Target, a lactococcin 972 family bacteriocin from Arthrobacter: MSFKKKFALLGLTAALSAGALAPAMAASMNVGGGVLEYGTNGSVAYSNYFHARMNHYSTVQANGANYSSGCTVANAWSFKSVTQIPGVSYQYFYNFC

Starting binder, a nanobody (VHH): QVQLQESGGGLVQAGGSLRLSCAASGTTLGGFSGGWYRQAPGKEREFVATIATSGTTVYADSVKGRFTISRDNAKNTVYLQMNSLKPEDTAVYYCAVHRPSYGPKPYWGQGTQVTVSS

Predicted complex (target, then binder):
Amino acid sequence: MSFKKKFALLGLTAALSAGALAPAMAASMNVGGGVLEYGTNGSVAYSNYFHARMNHYSTVQANGANYSSGCTVANAWSFKSVTQIPGVSYQYFYNFC
Amino acid sequence: QVQLQESGGGLVQAGGSLRLSCAASGTTLGGFSGGWYRQAPGKEREFVATIATSGTTVYADSVKGRFTISRDNAKNTVYLQMNSLKPEDTAVYYCAVHRPSYGPKPYWGQGTQVTVSS
């Protein structure tokens, strides 16, 4: 398993301040030559990935179980979200297909 | 339901500049990702640029250094600044917007024509 095909975060929980204007915990990073968007918002945990050259998919791992998008063509965003459950640890990954 | 309206297209001579805008209406988007795609007659739609919710940008090789994508979250608007335009940039330009946590389907605009004369 190549390090550049896996991205893991320790138990990340989005904190919402009072009111609807609180910033979403929208995180992203440049990985594998693409852009990974990931995080939680109190309702879902999500992993979205964009790559300009490679077909790809994104994964939300919840307590060790993987939930993945379908294989997505280059130059498009893949999307995956799962219902956020209190106390569950989430990790986020991408890969090529 | 989100509706997107592109504007700023038109006819320009090679070497010129245009700025496209894509304004979203209907629902407050909050954090969103934007993108621009284009389609010339007889060709497949191709990626131009995307801006993630964090502000991270990705460009197609053919436009890198000439085009700049940006976003104004307060106005729910995505922009594409196009400089040093070439005839091969002639196409209908479409914007796309998605909210990372709201499911798999981006919203698409109707497109705006950009024509670059030599």

The site lies mostly on the target's strands, where acidic E37 accompanies aromatic Y46, F50 and F79 and a stretch from A26 to V35. Target loops add N41, R53, N75 and W77. The nanobody meets this surface with all three CDRs and part of its framework. Numbering is sequential along each chain and follows no antibody scheme. Every structure and every effect on binding here is computed, not measured.

## Mutant 1

Problem: The starting design is the first baseline. What does S33D/P100Y/S101W, in CDR1 and CDR3, do to it?

Solution: Computed binding goes down sharply. In the baseline, binder S33 hydrogen-bonds to target E37, while binder P100 and S101 lie against target Y46. The mutant cannot be placed reliably. An acid beside E37 or two bulky rings could be responsible, but their effects are not separated.

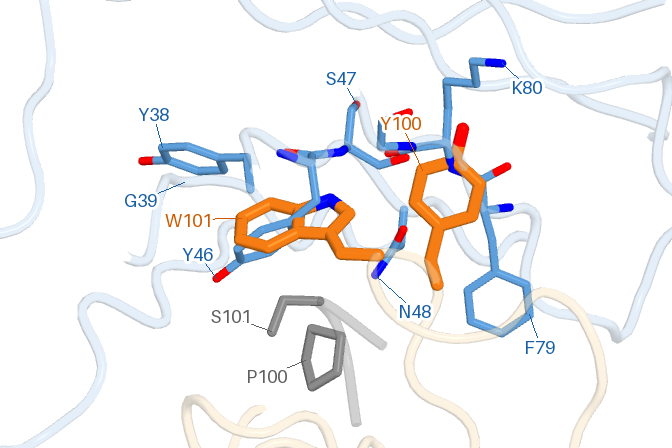
P100Y and S101W near target Y46, N48 and F79, with old side chains gray, new ones orange and target residues blue. Only one of the repeated predictions is pictured each time, with dashes for its possible hydrogen bonds; the discussion ignores those that don't recur across predictions.

## Mutant 2

Problem: Does adding a methyl group in CDR2 through S54T matter?

Solution: The prediction is about level, so the baseline stands. Threonine keeps serine's hydrogen bond to target S28 and adds packing against A27 and S28, with no evident benefit.

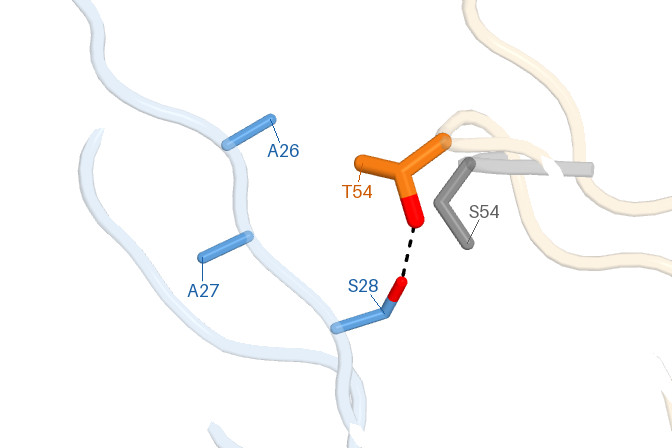
S54T beside target A26, A27 and S28.

## Mutant 3

Problem: How does P104R in CDR3 fare?

Solution: It comes out ahead in the prediction and becomes the baseline. Proline rests on target F79, whereas arginine only grazes it, and binder P106 now meets that ring. The gain may come from the loop settling differently, since the new charge shows no partner.

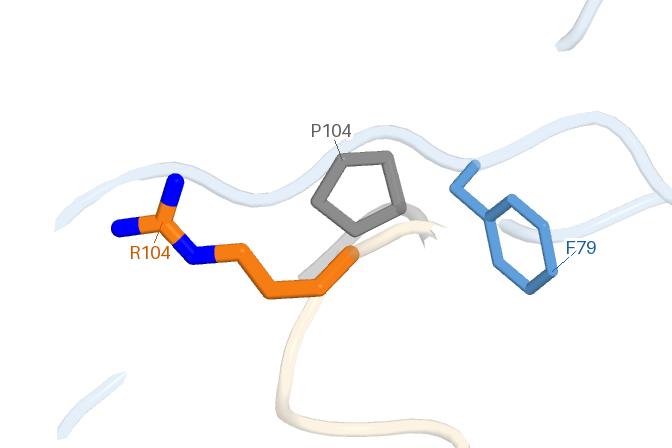
P104R beside target F79.

## Mutant 4

Problem: What follows from P100D/Y102R/P106G, all in CDR3?

Solution: The set is expected to reduce affinity greatly and is dropped. Before the change, binder P100 contacts target E37 and Y46, binder Y102 brushes target S81, and binder P106 lies on target F79. Afterwards, no dependable binding mode emerges. Losing two prolines may loosen the loop, and aspartate may repel E37.

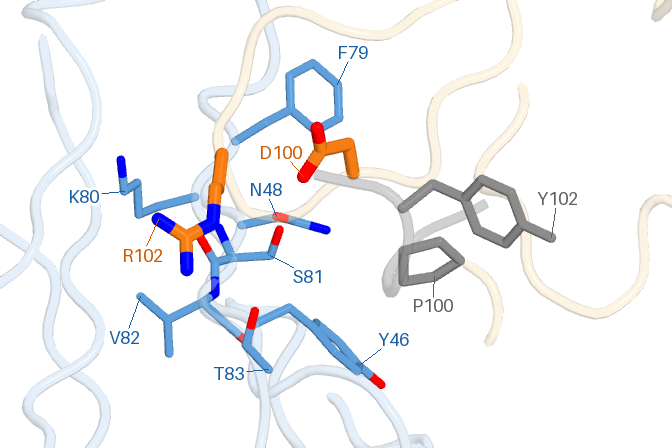
P100D and Y102R near target Y46, N48, F79 and S81.

## Mutant 5

Problem: What happens when H98R puts a long, positive side chain in CDR3?

Solution: The mutant is far inferior by the score and is set aside. Histidine hydrogen-bonds to target E37 and sits against W77 and F79. Arginine could in principle pair with the acid, yet the model finds no convincing placement. It may not fit in this particular background.

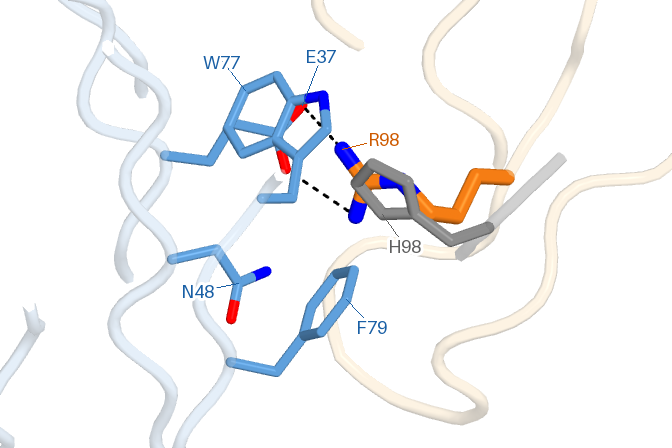
H98R among target E37, N48, W77 and F79.

## Mutant 6

Problem: T56I trades a CDR2 hydroxyl for more hydrocarbon. What is the effect?

Solution: Computed binding goes up, and T56I joins the baseline. Threonine only skims target N30 and V35, while isoleucine fits against S28, M29, N30 and V35. Binder T50 and A52 also gain packing, on target W77 and E37 respectively. The larger nonpolar group probably fills this patch better.

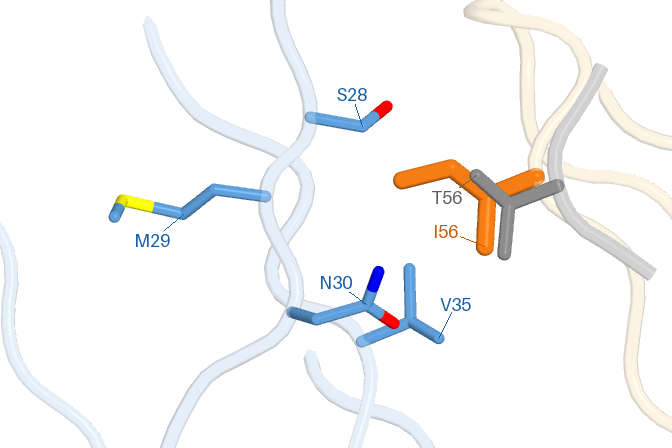
T56I with target S28, M29, N30 and V35.

## Mutant 7

Problem: How does S33A in CDR1 compare with the baseline?

Solution: It falls far behind in the prediction, so serine stays. Alanine lacks the hydroxyl that bonds to target E37 and makes no lasting contact. Binder H98 also loses its bond to E37, and binder I56 leaves target N30. The hydroxyl seems to steady more than its own contact.

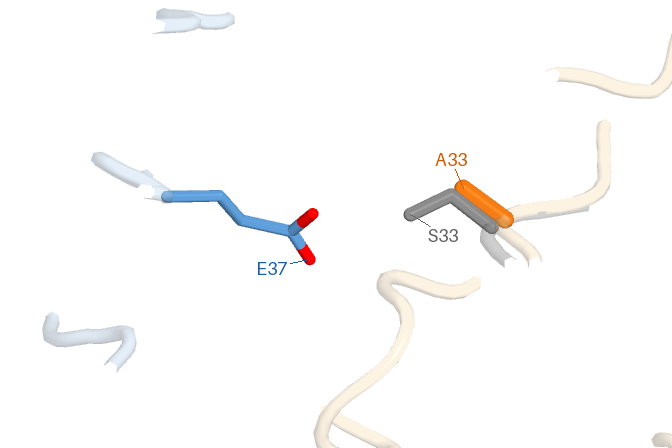
S33A beside target E37.

## Mutant 8

Problem: What does T50V/H98Q/G103T do across CDR2 and CDR3?

Solution: It underperforms severely in silico and is discarded. In the baseline, binder T50 hydrogen-bonds to target W77, binder H98 bonds to target E37, and binder G103 lightly touches target F79 and S81. The mutant's placement is uncertain. Valine cannot make threonine's side-chain bond, but any of the substitutions could be at fault.

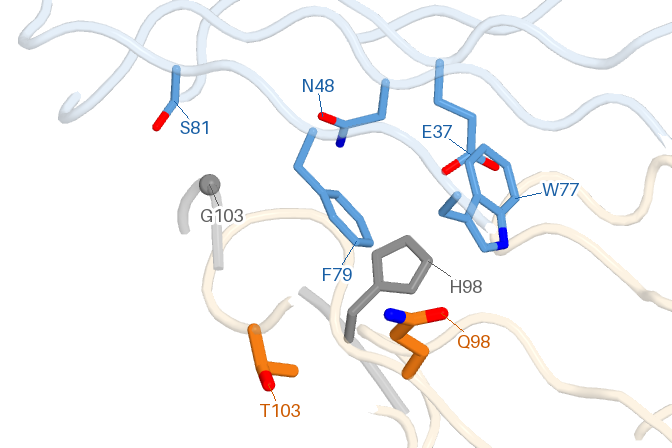
H98Q and G103T near target E37, W77, F79 and S81.

## Mutant 9

Problem: S33N replaces the CDR1 hydroxyl with an amide. What results?

Solution: Computed binding goes down steeply, leaving the baseline unchanged. Serine's bond to target E37 gives way to a complex that cannot be modelled with confidence. Asparagine can also donate hydrogen bonds, so size and geometry probably matter as well as polarity.

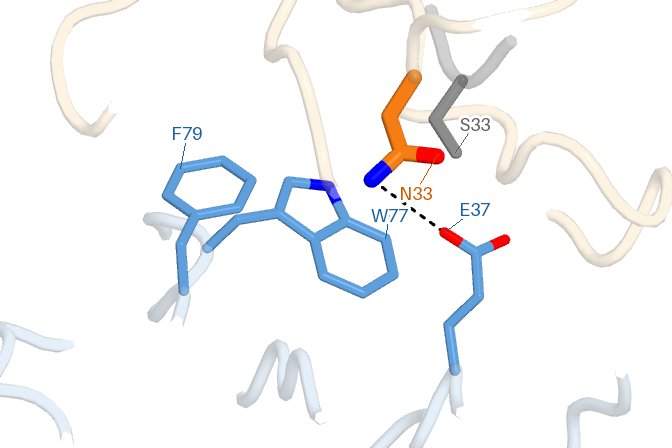
S33N near target E37, W77 and F79.

## Mutant 10

Problem: How does nonpolar methionine fare in CDR3, as H98M?

Solution: It is expected to reduce affinity substantially and is not kept. Methionine preserves the packing against target W77 and F79 but loses the hydrogen bond to E37. Binder T50 and P100 lose packing on target W77 and E37 respectively, though binder T53 gains a bond to E37. Position 98 apparently needs a polar partner for that acid.

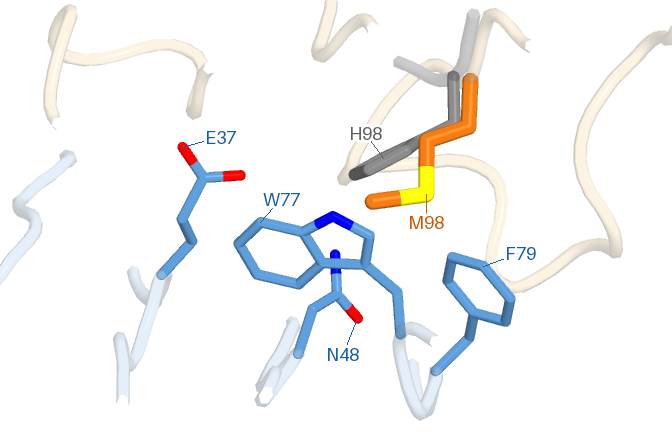
H98M among target E37, N48, W77 and F79.

## Mutant 11

Problem: What is the effect of A52P in CDR2?

Solution: By the score it is much inferior, and the baseline holds. Alanine contacts target E37 and W77, but proline scarcely reaches S28, and the nanobody shifts. Binder T50 loses its packing on target F50 and its bond to W77, contacts that binder Y37 picks up. Proline's backbone constraint may distort CDR2.

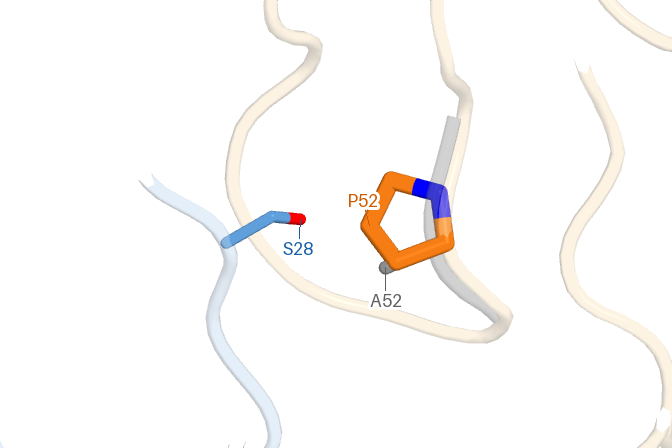
A52P near target S28.

## Mutant 12

Problem: S101A removes a CDR3 hydroxyl. How does the design respond?

Solution: It outperforms the baseline in silico and replaces it. Serine hydrogen-bonds to target N41 and touches Y46. Alanine gives up that bond and nestles against target V44 and Y46, neighbours that plausibly prefer a small nonpolar group.

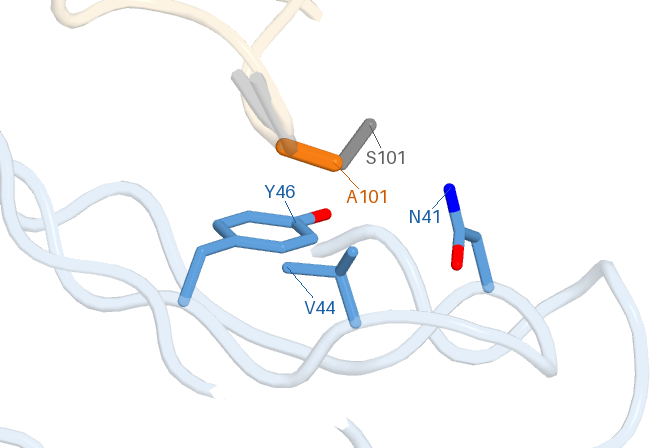
S101A with target N41, V44 and Y46.

## Mutant 13

Problem: What comes of A52L/S54T/H98R, spanning CDR2 and CDR3?

Solution: The combination is expected to enhance affinity, and all three are carried forward. Binder R98 forms a salt bridge with target E37 in place of histidine's hydrogen bond, keeping contact with F79 but not W77. Binder L52 reaches target E37 as well as W77, and binder T54 retains the bond to target S28. Elsewhere, binder R104 gains a bond to the backbone of target F79, while losses include binder T53's backbone bond to E37.

H98R alone fares very poorly in mutant 5, so context matters. Leucine may help accommodate arginine, but the baseline has also acquired T56I and S101A, and no mutant isolates the cause.

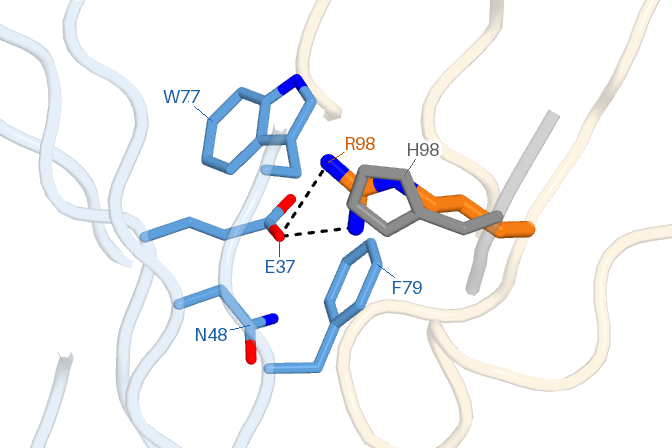
H98R with target E37, N48, W77 and F79.

## Mutant 14

Problem: How does T54L/I56N/Y102Q, in CDR2 and CDR3, compare?

Solution: It comes out far behind in the prediction and is dropped. In the baseline, binder T54 bonds to target S28, binder I56 covers target S28, M29 and V35, and binder Y102 bonds to target N41 while touching V44. The mutant yields no trustworthy arrangement, perhaps because the chemistry changes at all three spots at once.

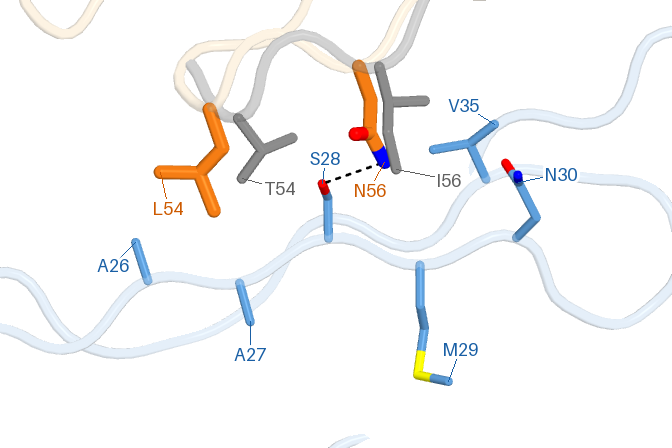
T54L and I56N near target A27, S28, M29 and V35.

## Mutant 15

Problem: S33T/V58A/P106M alters each CDR. What happens?

Solution: The mutant is superior by the score and becomes the baseline. Binder T33 keeps the hydroxyl bond to target E37, and binder A58 touches target V35 and F50 as valine does. Neither residue at binder position 106 makes a persistent contact. Target W77 gains packing from binder R98 but loses binder F47's packing and binder T50's hydrogen bond. These contacts do not clearly explain the gain.

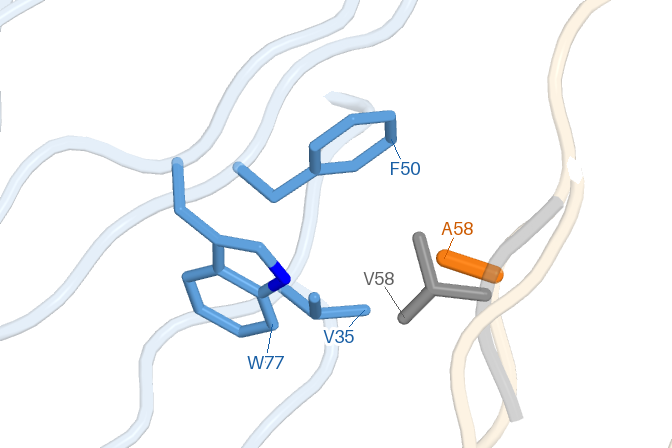
V58A near target V35, F50 and W77.

## Mutant 16

Problem: What does removing a CDR3 side chain through R104G do?

Solution: Computed binding is essentially unchanged, and the baseline keeps arginine. Binder R104 lies against target F79 and bonds to its backbone, whereas glycine hardly meets it. Those contacts appear dispensable in this background.

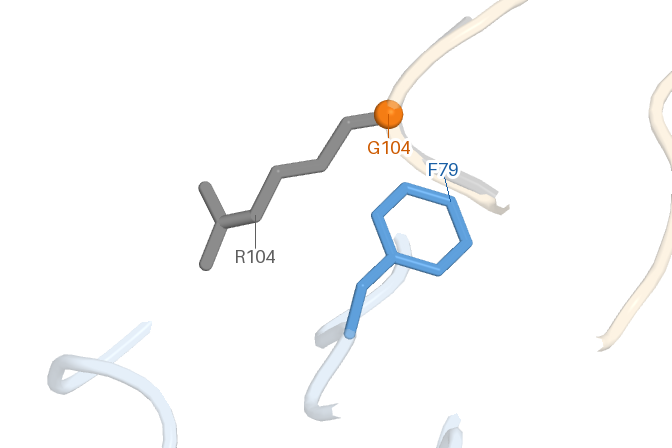
R104G beside target F79.

## What the target wants

The best design overall, with a confidently modelled interface, comes out far ahead of the start in the prediction: QVQLQESGGGLVQAGGSLRLSCAASGTTLGGFTGGWYRQAPGKEREFVATILTTGITAYADSVKGRFTISRDNAKNTVYLQMNSLKPEDTAVYYCAVRRPAYGRKMYWGQGTQVTVSS

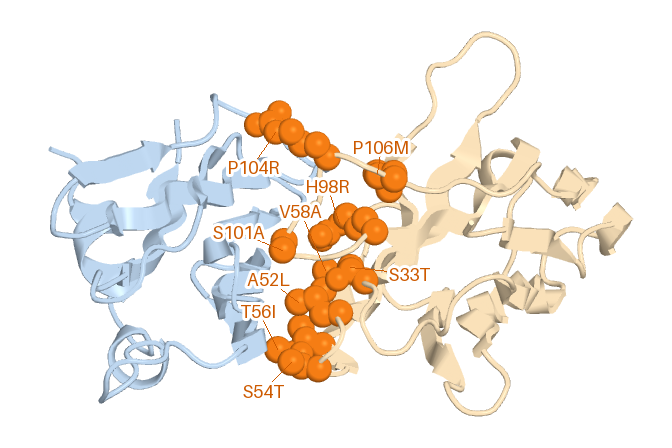
The final complex, with the target pale blue, the binder pale orange and side chains that differ from the start as orange spheres.

The predictions favor a binder organized around target E37. Binder position 33 does best with a small hydroxyl side chain, serine or threonine. Position 98 calls for a residue that bonds to the acid while lying against target W77 and F79: histidine, or arginine in a suitable background, here one that includes binder L52.

Around this centre, they favor nonpolar packing, with isoleucine at binder position 56 against target M29 and V35, and alanine at 101 against target Y46. The final model also sets binder F47 and A58 on target F50, binder T50 and L52 on target W77, and binder P100 on target Y46. Polar links join binder T54, D61 and Y102 to target S28, R53 and N41 respectively, though their individual worth is not established.

The predictions argue against alanine or asparagine at binder position 33, methionine at 98 and proline at 52. Acids near target E37 and bulky rings at binder positions 100 and 101 also look unfavorable, but that evidence comes only from combined substitutions.